Fitting a nanobody to a UPF0235 protein

An arginine on a strand of UPF0235 protein AUH19_09720, from Verrucomicrobiota, offers a binder two things at once: a charged side chain for a salt bridge and a backbone for hydrogen bonds. This protein was the target for a series of nanobody variants. Every verdict on binding below traces back to a calculation on a predicted structure, and nothing was measured.

The target sequence: MICRMAILRVHIVPNAKTDSVVGEHGGAVKIKLRAQTVEGQANAALVRFLAEQMKLPRHAIVLQRGHKSRDKLIRVDGLSQEDVRPRLLEN

The starting nanobody: QVQLVETGGGLVQPGGSLRLSCTASGFTGKILMENWVRQAPGKGLEWLSSIFVDDDEALYADSVKGRFTISRDNAKNTLYLQMNSLQPDDTAVYFCAKEDGGGFVVTFDYWGQGTQVTVSS

Structure prediction before any mutation:
Amino acid sequence: MICRMAILRVHIVPNAKTDSVVGEHGGAVKIKLRAQTVEGQANAALVRFLAEQMKLPRHAIVLQRGHKSRDKLIRVDGLSQEDVRPRLLEN
Amino acid sequence: QVQLVETGGGLVQPGGSLRLSCTASGFTGKILMENWVRQAPGKGLEWLSSIFVDDDEALYADSVKGRFTISRDNAKNTLYLQMNSLQPDDTAVYFCAKEDGGGFVVTFDYWGQGTQVTVSS
């Protein structure tokens, strides 16, 4: 059964030199961001990065939880749960 | 043994209401959220709503926001979907789904058999 919506557990690492996917860690995907905070600017950077990485419009990436936390839940519209992993980890 | 059983489907006139129930048993792991999904005749699966187990925060697809309400009764281990203002394009088999847990992608690993909702004059 294929549903074109996915929820992701993301852990961000701010103040990095580049925006990049580090890999899986502790049940989340770890993502480095150049943004210096875990709030506003980091949230926008995360949404932009994920949209580019998964080749989706930005409105398809929705921050559901963790607006002020390194640990975030992201909803992705238009991509199946099985397609997320290769877009993030295997490019 | 993990089981999900949906009930409460049926035939209803346009503008009508139904309340779906999903009773769960055999779950021993931690679950982040519980979900409702539907499949209309000849179409793919459509996610409708999720509820976070820890605080009952609810999420809705735009197509049902304002008409459907997800809720839980912890004492009964039951998930609900209150559906109001039903229209013919809400006709579908409705499923509850739960994750097994663990990975960075929240997957729908357990599904019920579904309950049919038909909205017709």
């Amino acid at each position: 059964m294929i549903c074109r919506m996915a929820i992701l557990r993301v852990h961000i690492v701010p103040n990095a030199k580049t925006d990049s996917v580090v890999g899986e860690h502790g049940g989340a995907v770890k993502i480095k961001l150049r943004a210096q905070t875990v709030e506003g600017q980091a949230n926008a950077a995360l949404v932009r990065f994920l949209a580019e990485q998964m080749k989706l419009p930005r409105h398809a990436i929705v921050l559901q939880r963790g607006h002020k936390s390194r640990d975030k839940l992201i909803r992705v519209d238009g991509l199946s749960q099985e397609d997320v992993r290769p877009r993030l980890l295997e490019n | 043994q993990v089981q999900l059983v949906e009930t409460g489907g049926g035939l209803v006139q346009p503008g009508g209401s139904l309340r779906l129930s999903c009773t769960a048993s055999g779950f021993t792991g931690k679950i982040l959220m519980e979900n409702w999904v539907r499949q209309a005749p000849g179409k793919g699966l459509e996610w409708l709503s999720s509820i976070f187990v820890d605080d009952d925060e609810a999420l809705y697809a735009d197509s049902v926001k304002g008409r459907f309400t997800i809720s839980r009764d912890n004492a009964k281990n039951t998930l609900y979907l209150q559906m109001n203002s039903l229209q013919p394009d809400d006709t579908a088999v409705y499923f509850c789904a739960k994750e097994d847990g663990g990975g960075f992608v929240v997957t729908f690993d357990y599904w019920g058999q579904g309950t049919q909702v038909t909205v017709s004059s």

Residues are numbered sequentially along each chain, not by an antibody scheme. In the starting model, the nanobody's CDR3 lay along that strand, with F104 and V106 paired backbone to backbone with target R9 and I7, and E99 forming a salt bridge with R9. In CDR2, D54, D55 and E57 gathered around target R65, while framework residues L45 and W47 covered the target's N-terminal stretch. This design served as the current lead until a variant bettered it.

Trial 1, D54E/V106I/T107I, left predicted binding essentially unchanged. Binder I106 kept its backbone pairing with target I7 and reached R9, but lost the hydrogen bond to target Q81, which binder I107 only grazed. The binder's salt bridges from positions 54 and 99 also disappeared, suggesting that neither was indispensable here. The replacements were not kept.

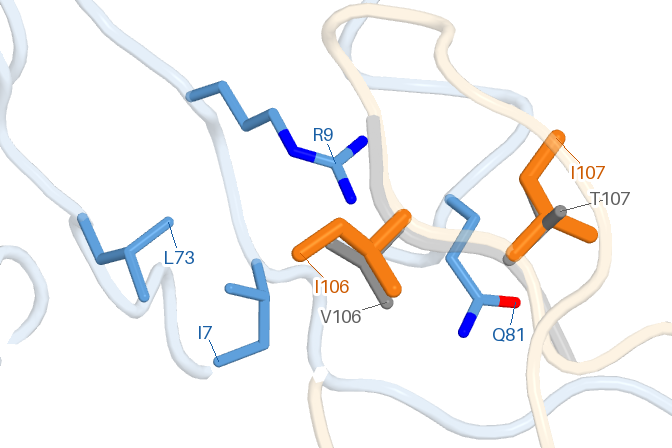
V106I and T107I near target I7, R9 and Q81, with old side chains in gray, new ones in orange and target residues in blue. These views use one predicted model apiece and draw its polar contacts as dashes; the discussion ignores those that don't recur across predictions.

In trial 2, F104D/V105I/F108E sharply reduced predicted binding, and the variant could not be placed reliably. Binder F104 had nestled among target E24, A28, V29, R85 and L89. An aspartate there would put a negative charge in a partly greasy pocket beside a glutamate, a plausible problem, although the other replacements may have contributed.

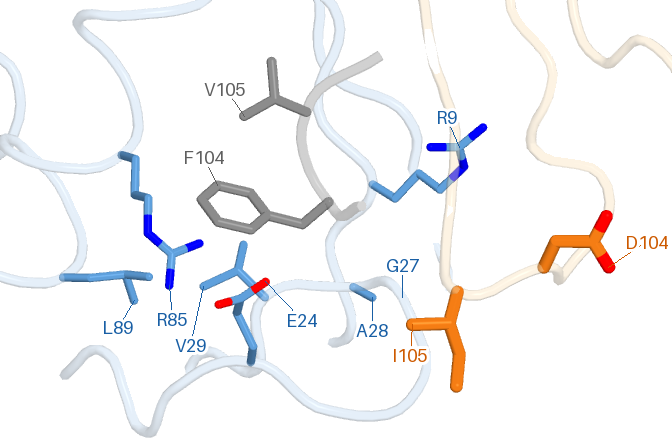
F104D and V105I laid onto the earlier pose, near target E24, A28, V29, R85 and L89.

With E57W/L59G/G103Q in trial 3, predicted affinity decreased. In CDR2, W57 exchanged the salt bridge to target R65 for packing against Q64, R65 and L73 and a hydrogen bond to the Q64 backbone, while G59 largely let go of Q64. Binder Q103 preserved the backbone bond to target R9. The new ring may not have made up for the missing charge and leucine.

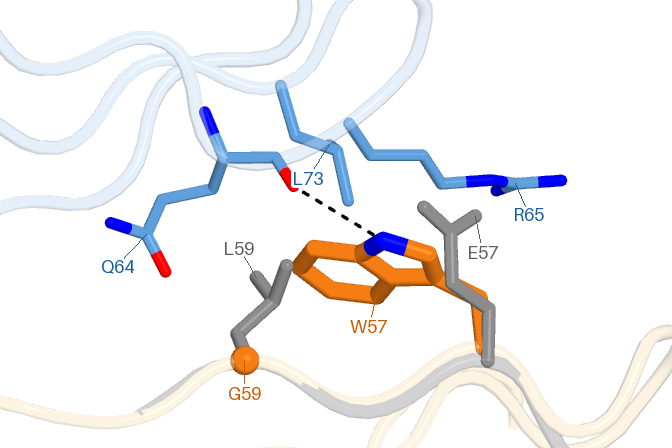
E57W and L59G beside target Q64, R65 and L73, with the old binder laid onto the new pose.

Trial 4 made the single replacement V105F, and the modelled interaction got weaker. The valine had touched target L8, Q81 and V84, and the ring added A6 and R85. However, binder F104 lost its contact with target R85, and binder V106 and F108 lost their backbone bonds to target Q81. The larger side chain apparently gained ground at its neighbours' expense.

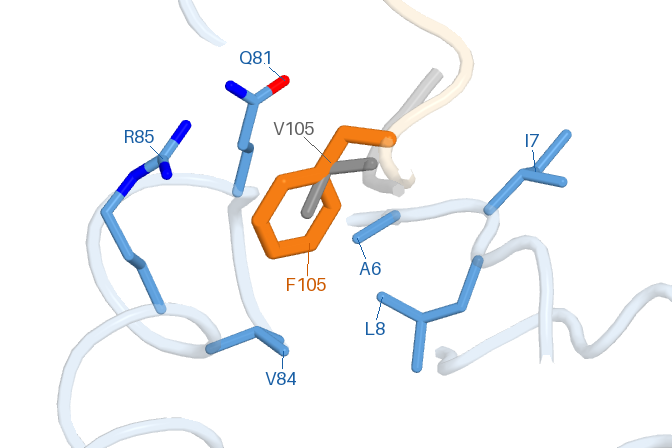
V105F among target A6, L8, Q81, V84 and R85.

D55Y/G103N/F104L, in trial 5, was predicted to impair binding severely. Binder Y55 rested against target R65 but could not replace the salt bridge. Binder N103 and L104 kept their backbone bonds to target R9, yet the leucine packed only against E24 and A28, giving up V29, R85 and L89. Binder V105 also lost target L8. An underfilled pocket is one possible cause.

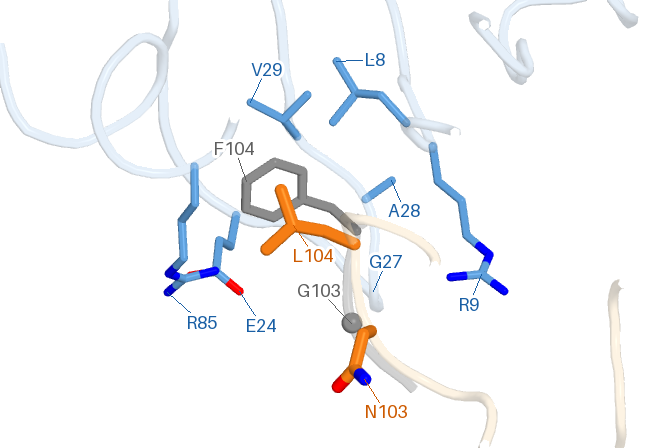
F104L and G103N near target R9, E24, A28, V29 and R85.

Trial 6 tried G102I, and predicted affinity stayed about level. This CDR3 glycine had only brushed target R9 and G27, and the isoleucine found no lasting partner, so its hydrophobic surface presumably had nothing to bury against. The starting design remained the current lead.

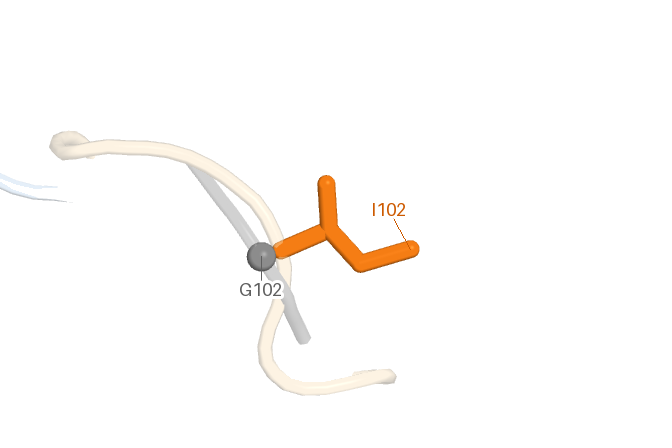
G102I, with no target residue near enough to draw.

In trial 7, F52S/F104I/V105F improved predicted binding. Binder I104 retained the backbone pairing with target R9 and most of the pocket, trading L89 for L8. Binder F105 spread across target A6, L8, Q81, V84 and R85 and added a backbone bond to R9. In CDR2, S52 gave up the old ring's packing on target R65 and L73, while binder E57 and L59 picked up those respective contacts and W47 reached target I7. Binder L32, D54 and F108 lost their links to target L73, R65 and Q81.

Since V105F alone had been unfavourable, its context evidently mattered. A smaller neighbour at 104 may have made room for the ring, though the effect of F52S cannot be separated out. All three replacements were carried forward in the current lead.

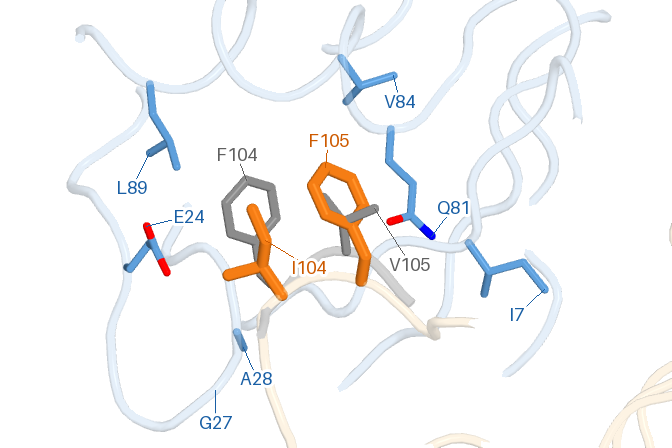
F104I and V105F near target I7, E24, A28, Q81, V84 and L89.

D109A, alone in trial 8, greatly decreased predicted affinity. No dependable pose emerged, even though this CDR3 aspartate had made no consistent contact with the target. The contacts do not explain the result; perhaps the residue helped shape the loop.

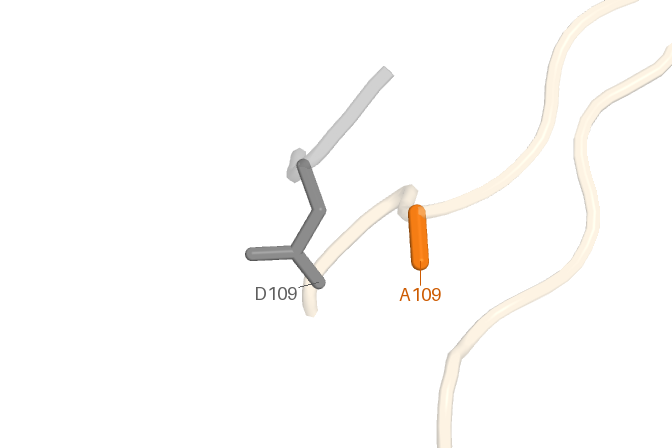
D109A, with no target residue within drawing range.

Trial 9 introduced D55Q/G103D/V106L, and the modelled interaction became much weaker. Binder D103 gained a salt bridge to target R85 and L106 reached target L73, but Q55 lost hold of target R65. The nanobody also shifted, and its W47 came away from target M5, I7 and R75. Local gains seem to have been outweighed by a poorer overall fit.

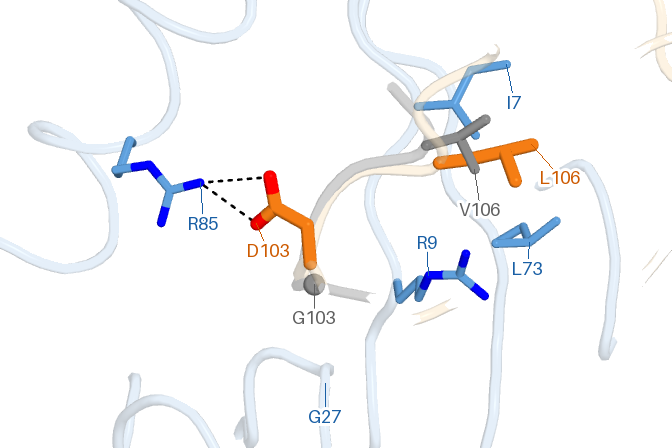
V106L and G103D near target I7, R9, L73 and R85.

Predicted binding fell steeply with E57L/G103K/I104N in trial 10, and the complex had no trustworthy arrangement. Binder L57 lacked the charge that had paired with target R65, N104 put a polar amide where isoleucine had met target L8 and V29, and K103 brought a positive charge near target R9 and R85. Any of these could have been costly.

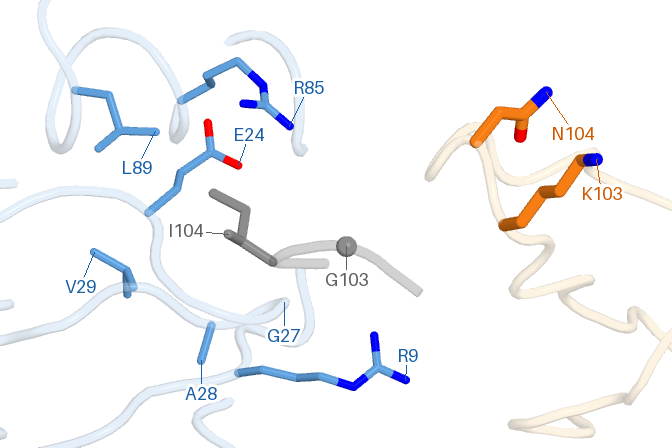
I104N and G103K laid onto the earlier pose, near target R9, E24, V29 and R85.

Trial 11, E99L/G103T/V106L, was predicted to impair binding heavily, and its pose was uncertain. Leucine at binder position 99 removed the acid facing target R9. The other replacements altered residues whose backbones had bonded to target R9 and I7, and may have disturbed the loop's fit along the strand.

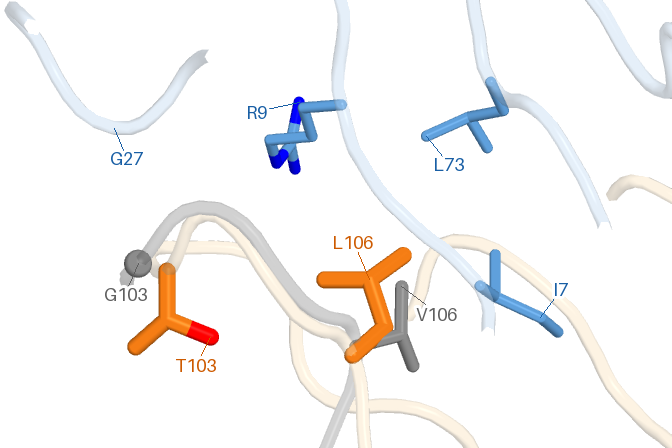
V106L and G103T near target I7, R9, G27 and L73.

With L32W/I104Y/V106Y in trial 12, predicted affinity dropped far below that of the current lead. No convincing complex formed. Binder I104 and V106 had fitted compactly against target L8 and I7, and tyrosines on both sides of binder F105 may have been too bulky, as may the tryptophan in CDR1.

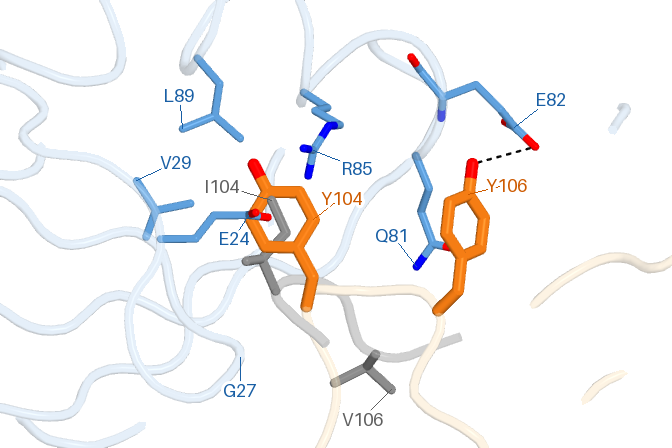
I104Y and V106Y near target E24, V29, Q81, R85 and L89.

M33E/S52E/G103W made the modelled interaction far weaker in trial 13, leaving the placement unresolved. Binder M33 and S52 had only skimmed target R9 and R65, respectively, so glutamates there might look like natural partners. Any such attraction was evidently insufficient in a variant that also swapped the glycine beside target R9 for a bulky tryptophan.

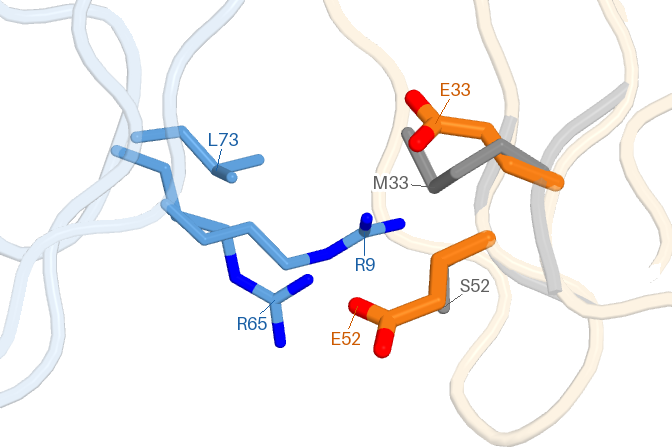
M33E and S52E laid onto the earlier pose, near target R9, R65 and L73.

Trial 14 tested L32V, and predicted affinity increased. This CDR1 residue made only glancing contact with target R9 before and after, so the contacts offer no explanation, although the gain belongs to this replacement alone. V32 joined the current lead.

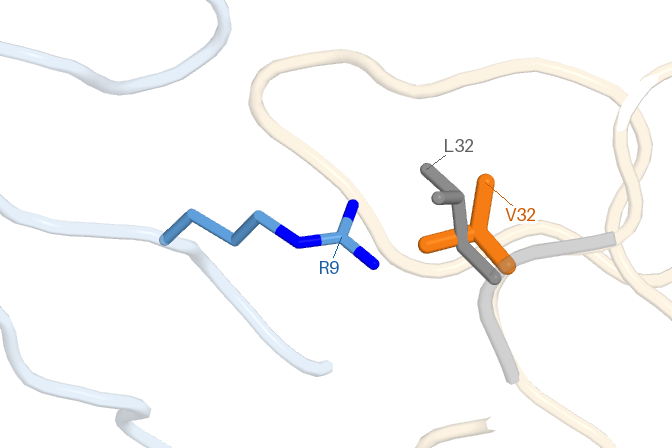
L32V beside target R9.

In trial 15, A58F/G102Q/G103S strongly reduced predicted binding. Neither F58 in CDR2 nor Q102 in CDR3 engaged the target, and binder S103 kept the backbone bond to target R9. With so little change in contacts, one guess is that the loop needed a backbone shape that glycine adopts most easily.

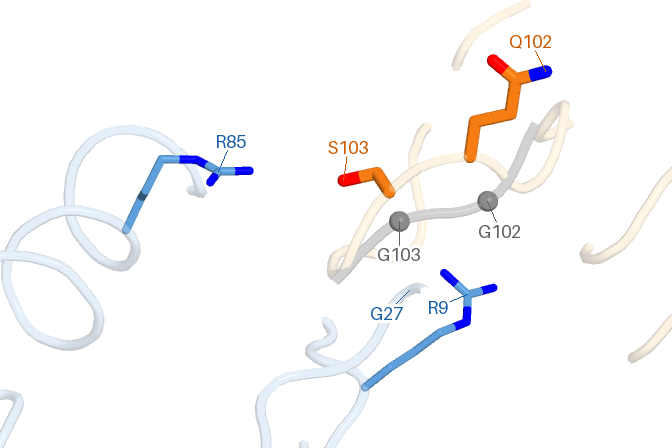
G103S and G102Q near target R9, G27 and R85.

Trial 16 combined G103K/V106L/F108N and greatly weakened the modelled interaction, with no reliable pose. Binder F108 had scarcely reached target C3, whereas G103 and V106 had bonded to the target strand. Lysine near target R9 and the loss of strand-friendly valine are reasonable suspects, but neither was tested alone.

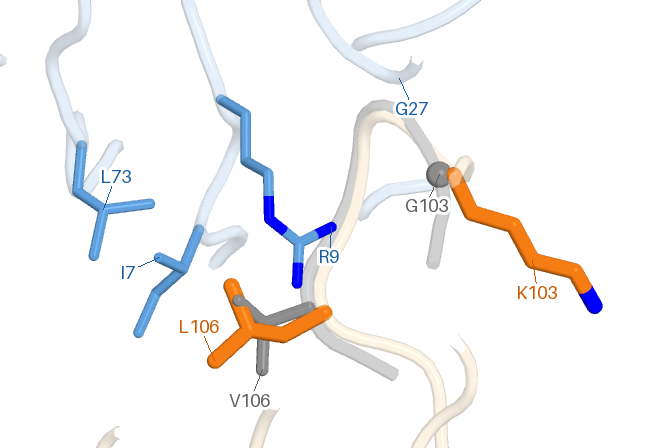
V106L and G103K near target I7, R9, G27 and L73.

The best design was the one from trial 14, carrying L32V/F52S/F104I/V105F. Its predicted binding was much improved over the start, and its interface was modelled with confidence.

Its sequence: QVQLVETGGGLVQPGGSLRLSCTASGFTGKIVMENWVRQAPGKGLEWLSSISVDDDEALYADSVKGRFTISRDNAKNTLYLQMNSLQPDDTAVYFCAKEDGGGIFVTFDYWGQGTQVTVSS

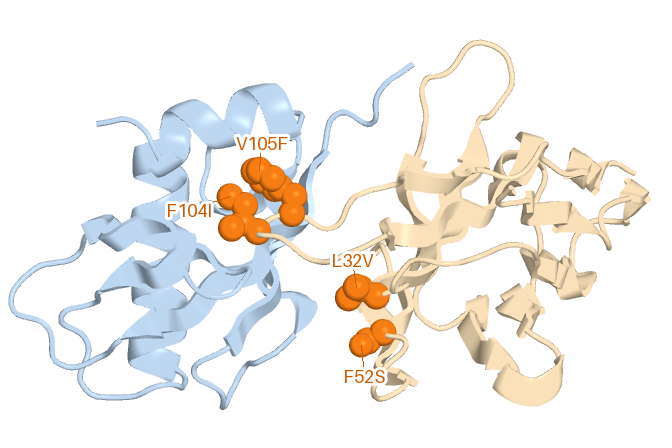
The final complex, with the target in pale blue, the binder in pale orange and side chains that differ from the start as orange spheres.

For this target, the predictions favor a CDR3 that hydrogen bonds through its backbone to target I7 and R9 and fills the adjoining surface with hydrophobic side chains. That meant isoleucine at binder 104 against target L8, E24, A28 and V29, together with phenylalanine at 105 against target A6, L8 and the helix bearing Q81, V84 and R85. A beta-branched residue suited 106, and glycine suited 103: every variant that replaced that glycine fared worse, though always alongside other replacements. Around this core, binder E57, D62 and E99 paired with target R65, R75 and R9, while L45, W47 and L59 supplied hydrophobic packing.

The predictions also favor valine at binder 32 and aspartate at 109, despite their scant contact with the target. They argue against installing F105 on its own and, more tentatively because the replacements came in groups, against leucine, tyrosine or small polar residues at 104, leucine or tyrosine at 106, and removing the acids at 55 and 57.